# Fitting a minibinder to a carboxymuconolactone decarboxylase-like protein

The target is a carboxymuconolactone decarboxylase-like domain-containing protein from Bacteroidota, possibly just one domain of it: MELKEVTLFETAAKYGIFSIGRRNPKVFDAFLNLAHEVMHPESAFTPLTRELLGAYVSKQFGCSFCHLGHLETAYAIGGEEVKSLVDYPSEELKPLFALADKVVANSVTEEDILSFLSLGYTEKHYEDVVFVCALFGFANRMVTGFGIEYDAKRDEASSRFLAKGYRMKN

The starting design is a 67-residue minibinder: MTTAEKAKIAISKLEEMLEKGTISPSLSQVLFMLQVNLEEFEKTGDLEIEDFLEDLIDYFIEYVENN

The site joins two parts of the target. A largely helical stretch from Lys14 to Asn33 presents aromatic residues such as Tyr15 and Phe18 among charged ones. A second stretch runs from Asp151 through a helix bearing Phe161 to a tail ending in Met168, Lys169 and Asn170. The binder meets them mainly with its second and third helices.

Every structure and every effect on binding described here is predicted by computation, not measured. Each mutant changes one binder residue and is compared with the reference, the best design up to that point.

## The binder's first helix and loop

Problem: What does G21T do in the loop after the binder's first helix?

Solution: The mutant ranks lower and is dropped. The binder's Gly21 only grazes target Asn170, whereas Thr21 forms a backbone hydrogen bond with it, and new contacts with target Asn33 and Phe161 appear elsewhere. These gains do not explain the result. Perhaps the loop needs a backbone shape that glycine adopts more easily than branched threonine.

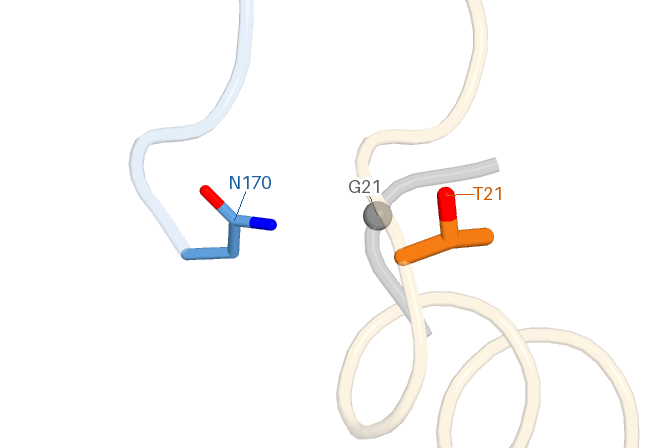
G21T beside target Asn170, with the old side chain in gray, the new one in orange and target residues in blue. In every panel, a dashed line is a polar contact in that particular model; a bond that most other predictions lack is treated as absent in the text.

Problem: How does E19Q, which removes a charge from the first helix, compare?

Solution: It ranks about the same, so the reference stands. Binder Glu19 brushes target Asn170, and Gln19 has no consistent partner. The charge seems to contribute little.

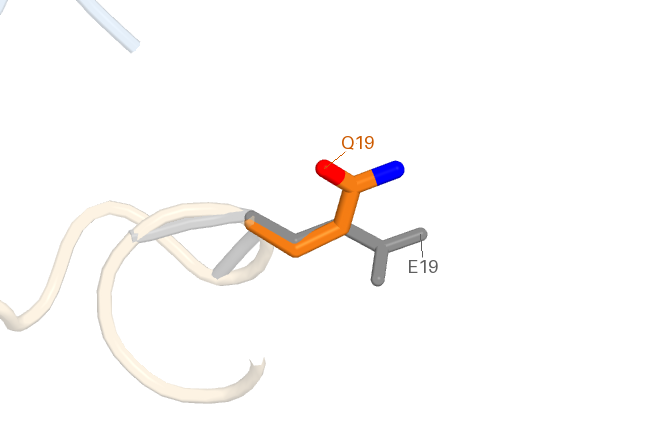
E19Q, with no target residue close enough to be drawn.

## Facing the target's later helix

Problem: What happens with F32L in the binder's second helix?

Solution: This mutant ranks far lower, and Phe32 stays. The binder's ring lies against target Arg160 and Phe161. Leucine keeps Phe161 and touches Met168 but loses Arg160, while binder Gln29 loses its hydrogen bond to target Ser158. A broad, flat ring probably covers this surface in a way that a smaller aliphatic group cannot.

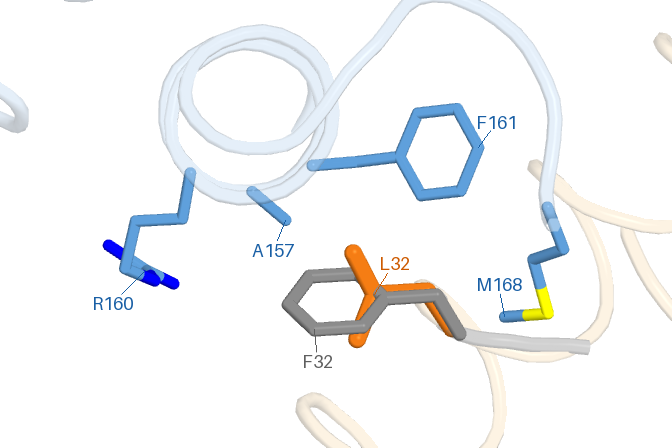
F32L with target Ala157, Arg160, Phe161 and Met168.

Problem: What comes of E48R, a charge reversal in the third helix?

Solution: It ranks higher and becomes the reference. Binder Glu48 forms a salt bridge with target Lys153 but sits near the like charge of Asp151. Arg48 pairs with Asp151 instead and still rests against Lys153. Relief of that repulsion may account for the gain in this design.

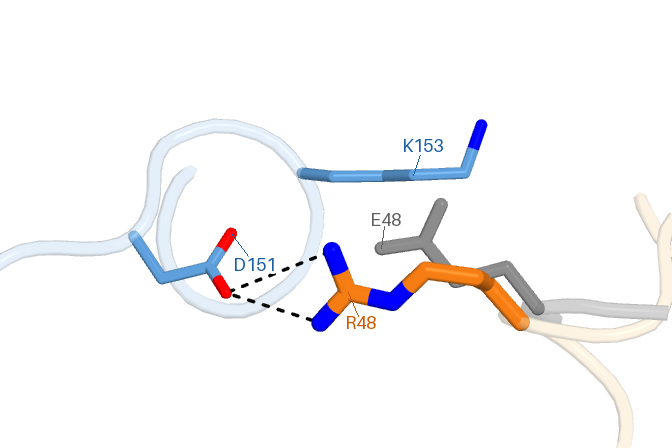
E48R with target Asp151 and Lys153.

Problem: How does Q29Y fare in the second helix?

Solution: The mutant ranks higher, and Tyr29 is carried forward. Binder Gln29 touches target Phe18 and Phe161 and hydrogen-bonds to Ser158. Tyrosine keeps all of this and also reaches target Ile17, Phe28 and Leu32. Binder Phe52 meanwhile trades target Lys153 for Phe18. The ring likely fills a hydrophobic pocket that glutamine occupies only in part.

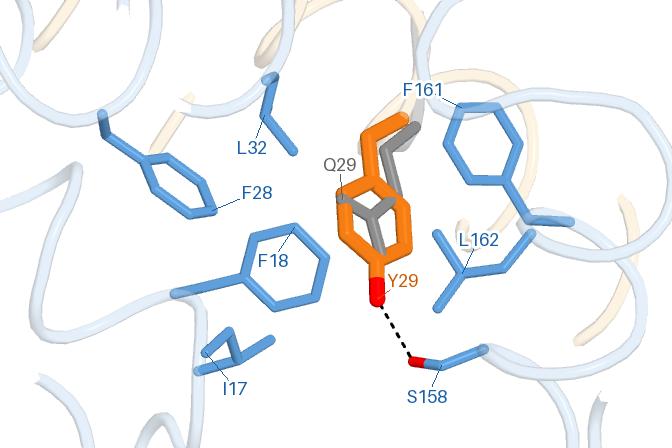
Q29Y among target Ile17, Phe18, Phe28, Leu32, Ser158, Phe161 and Leu162.

## Either end of the first loop

Problem: Does E19D, a shorter acid in the first helix, change anything?

Solution: The ranking holds steady, and the mutation is not kept. In the current reference, binder Glu19 makes a backbone hydrogen bond with target Asn170, and Asp19 does likewise. Side-chain length appears to matter little to that bond.

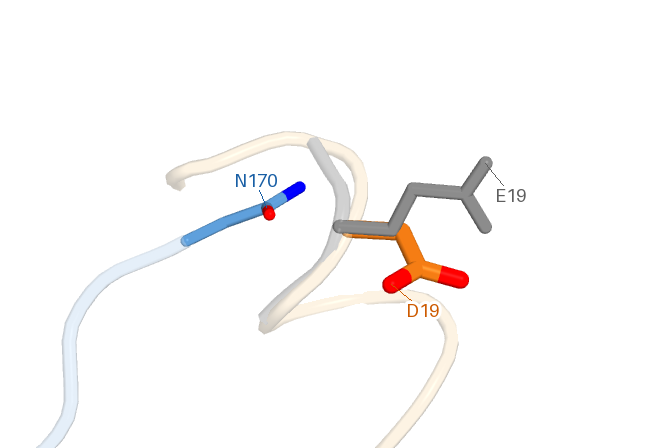
E19D beside target Asn170.

Problem: What about S24A, just before the binder's second helix?

Solution: Mutant and reference rank about equally, so Ser24 remains. Serine and alanine both make only glancing contact with target Asp29, which suggests that the hydroxyl does little at the interface.

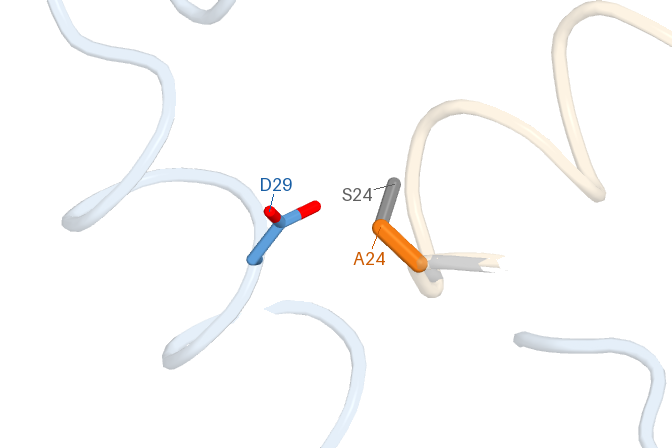
S24A beside target Asp29.

## Along the second and third helices

Problem: How does the design respond to Y59N in the third helix?

Solution: It ranks lower, leaving the reference unchanged. Binder Tyr59 spreads across target Phe18, Gly21 and Arg22, while asparagine reaches only Arg22. Binder Asp58 gains a hydrogen bond to target Tyr15, and binder Phe32 touches target Met168, but these apparently cannot make up for the missing ring.

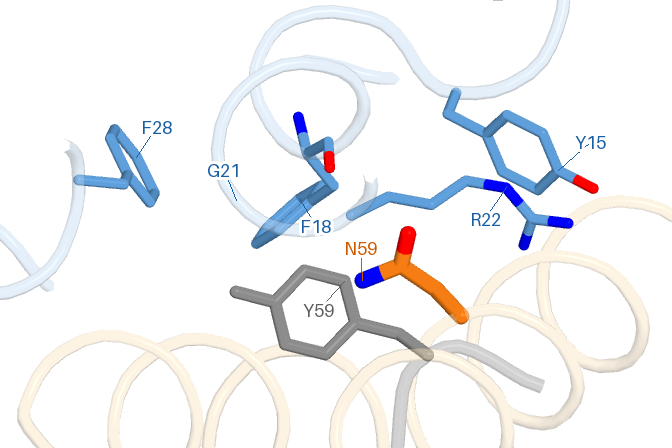
Y59N with target Tyr15, Phe18, Gly21, Arg22 and Phe28.

Problem: And Y59F, at the same position?

Solution: This one ranks level with the reference, which keeps its tyrosine. Phe59 covers the same target residues, Phe18, Gly21 and Arg22, with some shuffling of contacts elsewhere. Taken with Y59N, this suggests that the ring matters more than its hydroxyl.

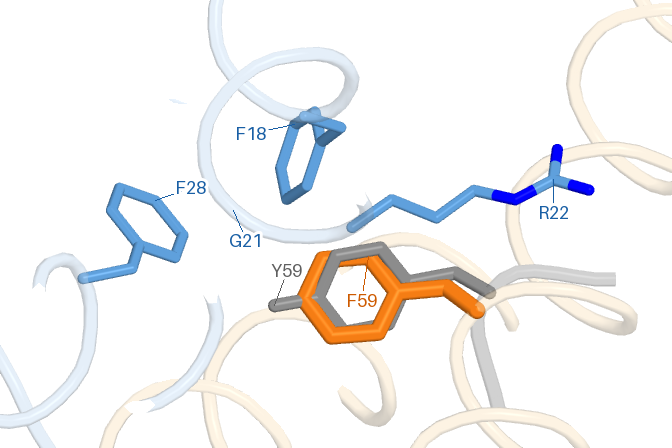
Y59F with target Phe18, Gly21, Arg22 and Phe28.

Problem: What is the effect of S28W in the second helix?

Solution: The mutant ranks much lower and is set aside. Binder Ser28 nestles against target Met168 and hydrogen-bonds to its backbone. Tryptophan touches Phe161, Arg167 and Met168 but gives up that bond, and binder Leu31 loses Met168 too. The bulky ring probably disturbs the fit of the target's tail.

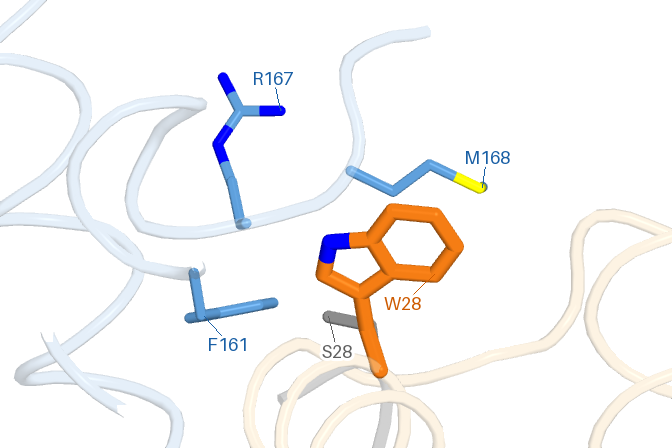
S28W with target Phe161, Arg167 and Met168.

Problem: Where does D55F, in the third helix, leave the design?

Solution: It ranks higher, giving a new reference. Binder Asp55 lies against target Lys14 and Tyr15, forming a salt bridge with the lysine. Phe55 gives up that bridge and settles against Tyr15, Phe18, Ser19 and Arg22, while binder Asp51 gains a hydrogen bond to Tyr15. Covering this aromatic patch seems to be worth more than an exposed ion pair, which must compete with water.

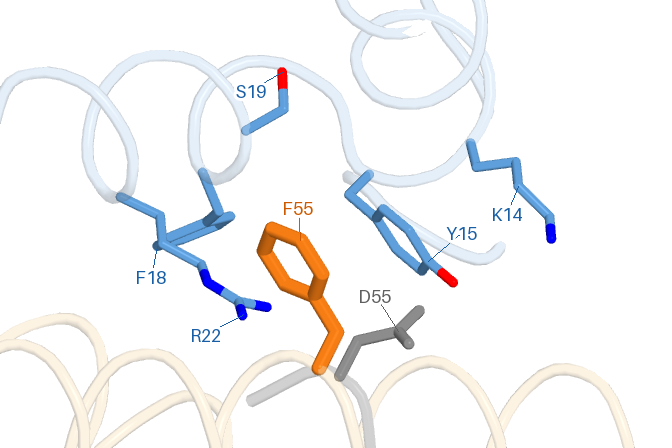
D55F with target Lys14, Tyr15, Phe18, Ser19 and Arg22.

Problem: What follows from E62K, late in the third helix?

Solution: There is no real change in rank, and Glu62 stays. Its salt bridge with target Arg22 gives way to simple contact from Lys62, and binder Tyr59 loses a hydrogen bond to the backbone of target Gly21. However, binder Asp58 now pairs with Arg22, which may offset those losses.

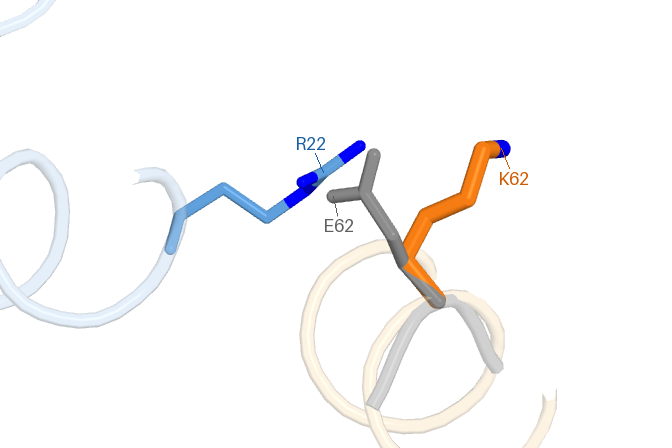
E62K beside target Arg22.

## The rim and centre of the interface

Problem: How does E19K, a positive charge in the first helix, perform?

Solution: It ranks much like the reference and is not adopted. Binder Lys19 preserves the backbone hydrogen bond with target Asn170. With glutamine, aspartate and lysine all tolerated, this position appears indifferent to charge.

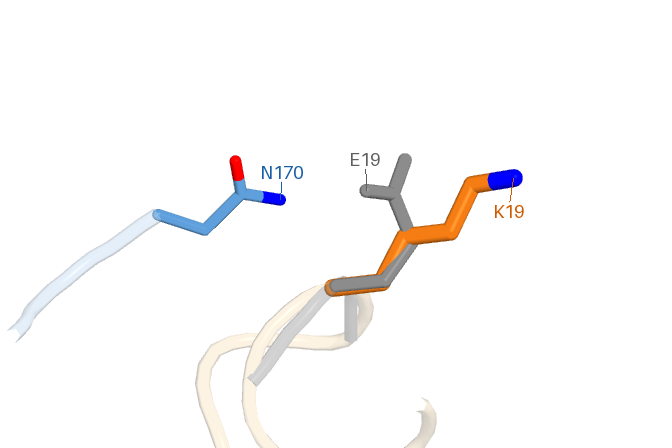
E19K beside target Asn170.

Problem: What does F52V do in the third helix?

Solution: The rank is essentially unchanged, and the reference keeps Phe52. That ring contacts target Tyr15, Phe18 and Arg154, whereas valine only skims Tyr15. The contacts do not fully explain why so little is lost, although binder Tyr59 picks up Phe18 and may compensate.

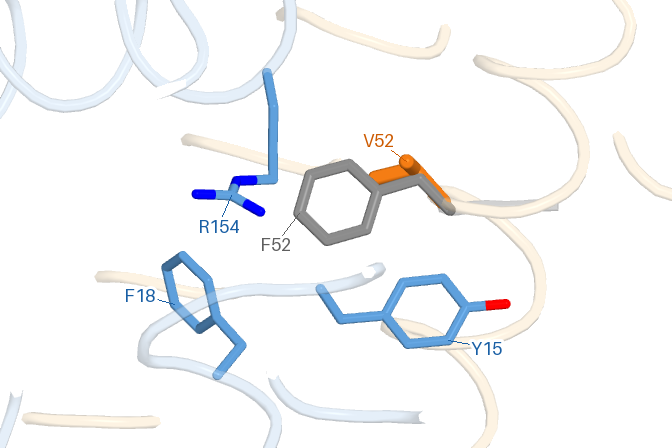
F52V with target Tyr15, Phe18 and Arg154.

Problem: How does Y29F, which removes a hydroxyl from the second helix, compare?

Solution: The two rank about the same, so binder Tyr29 stays. Phenylalanine loses the hydrogen bond to target Ser158 and the contact with Phe28, but still sits among target Phe18, Leu32, Ser158, Phe161 and Leu162. The earlier gain from Q29Y therefore probably comes from the ring.

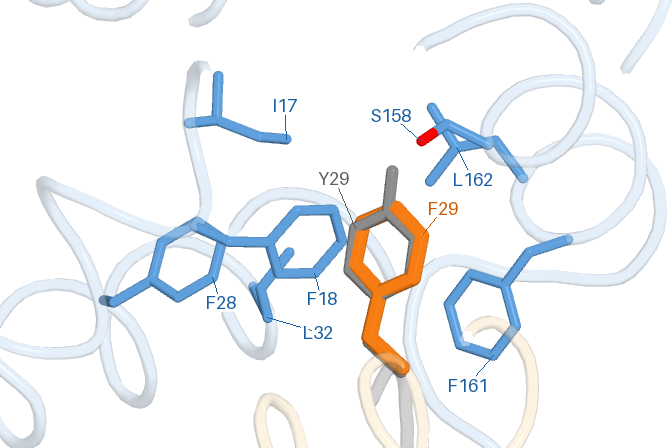
Y29F among target Ile17, Phe18, Phe28, Leu32, Ser158, Phe161 and Leu162.

Problem: What happens when R48E restores the starting residue in the third helix?

Solution: The mutant ranks on a par with the reference, and Arg48 is retained. Its salt bridge with target Asp151 is exchanged for one between Glu48 and target Lys153, and binder Glu19 loses its bond to target Asn170. Either charge finds a partner, so arginine's earlier advantage seems to depend on the rest of the design, which now includes Tyr29 and Phe55.

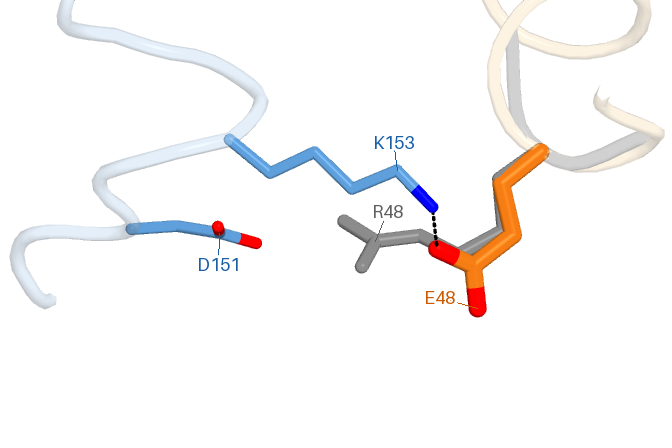
R48E with target Asp151 and Lys153.

## The whole interface

The best design carries E48R, Q29Y and D55F. It ranks far higher than the start, and its interface is predicted with confidence.

Its sequence is: MTTAEKAKIAISKLEEMLEKGTISPSLSYVLFMLQVNLEEFEKTGDLRIEDFLEFLIDYFIEYVENN

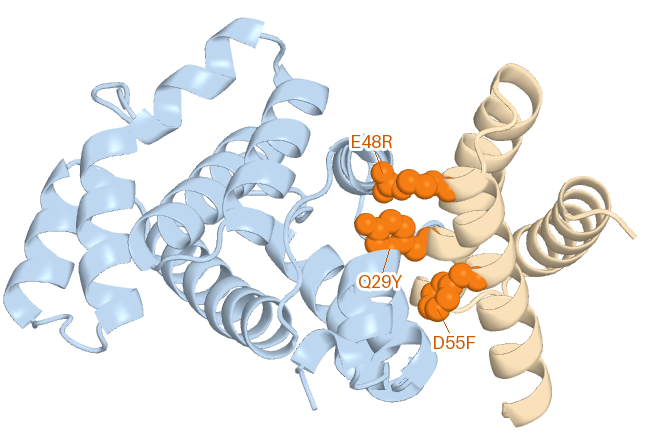
The final complex, with the target in pale blue, the binder in pale orange and the side chains that differ from the start as orange spheres.

The predictions favor aromatic rings at binder positions 29, 32, 55 and 59. Position 29 fills the pocket around target Phe18 and Phe161, Phe32 covers target Arg160 and Phe161, and Phe55 lies over target Tyr15 and Phe18. Position 59 rests on target Gly21 and Arg22. Tyrosine and phenylalanine serve about equally at 29 and 59, while the ring at 52 can give way to valine.

Beside the target's tail, the predictions favor a small hydrogen-bonding serine at binder position 28, along with glycine at 21 in the loop. Charge is more flexible: positions 19 and 62 tolerate either sign, as does 48 in the final design.

The changes predicted to hurt most are bulky tryptophan at 28 and leucine in place of the ring at 32. Asparagine at 59 and threonine at 21 are also worth avoiding.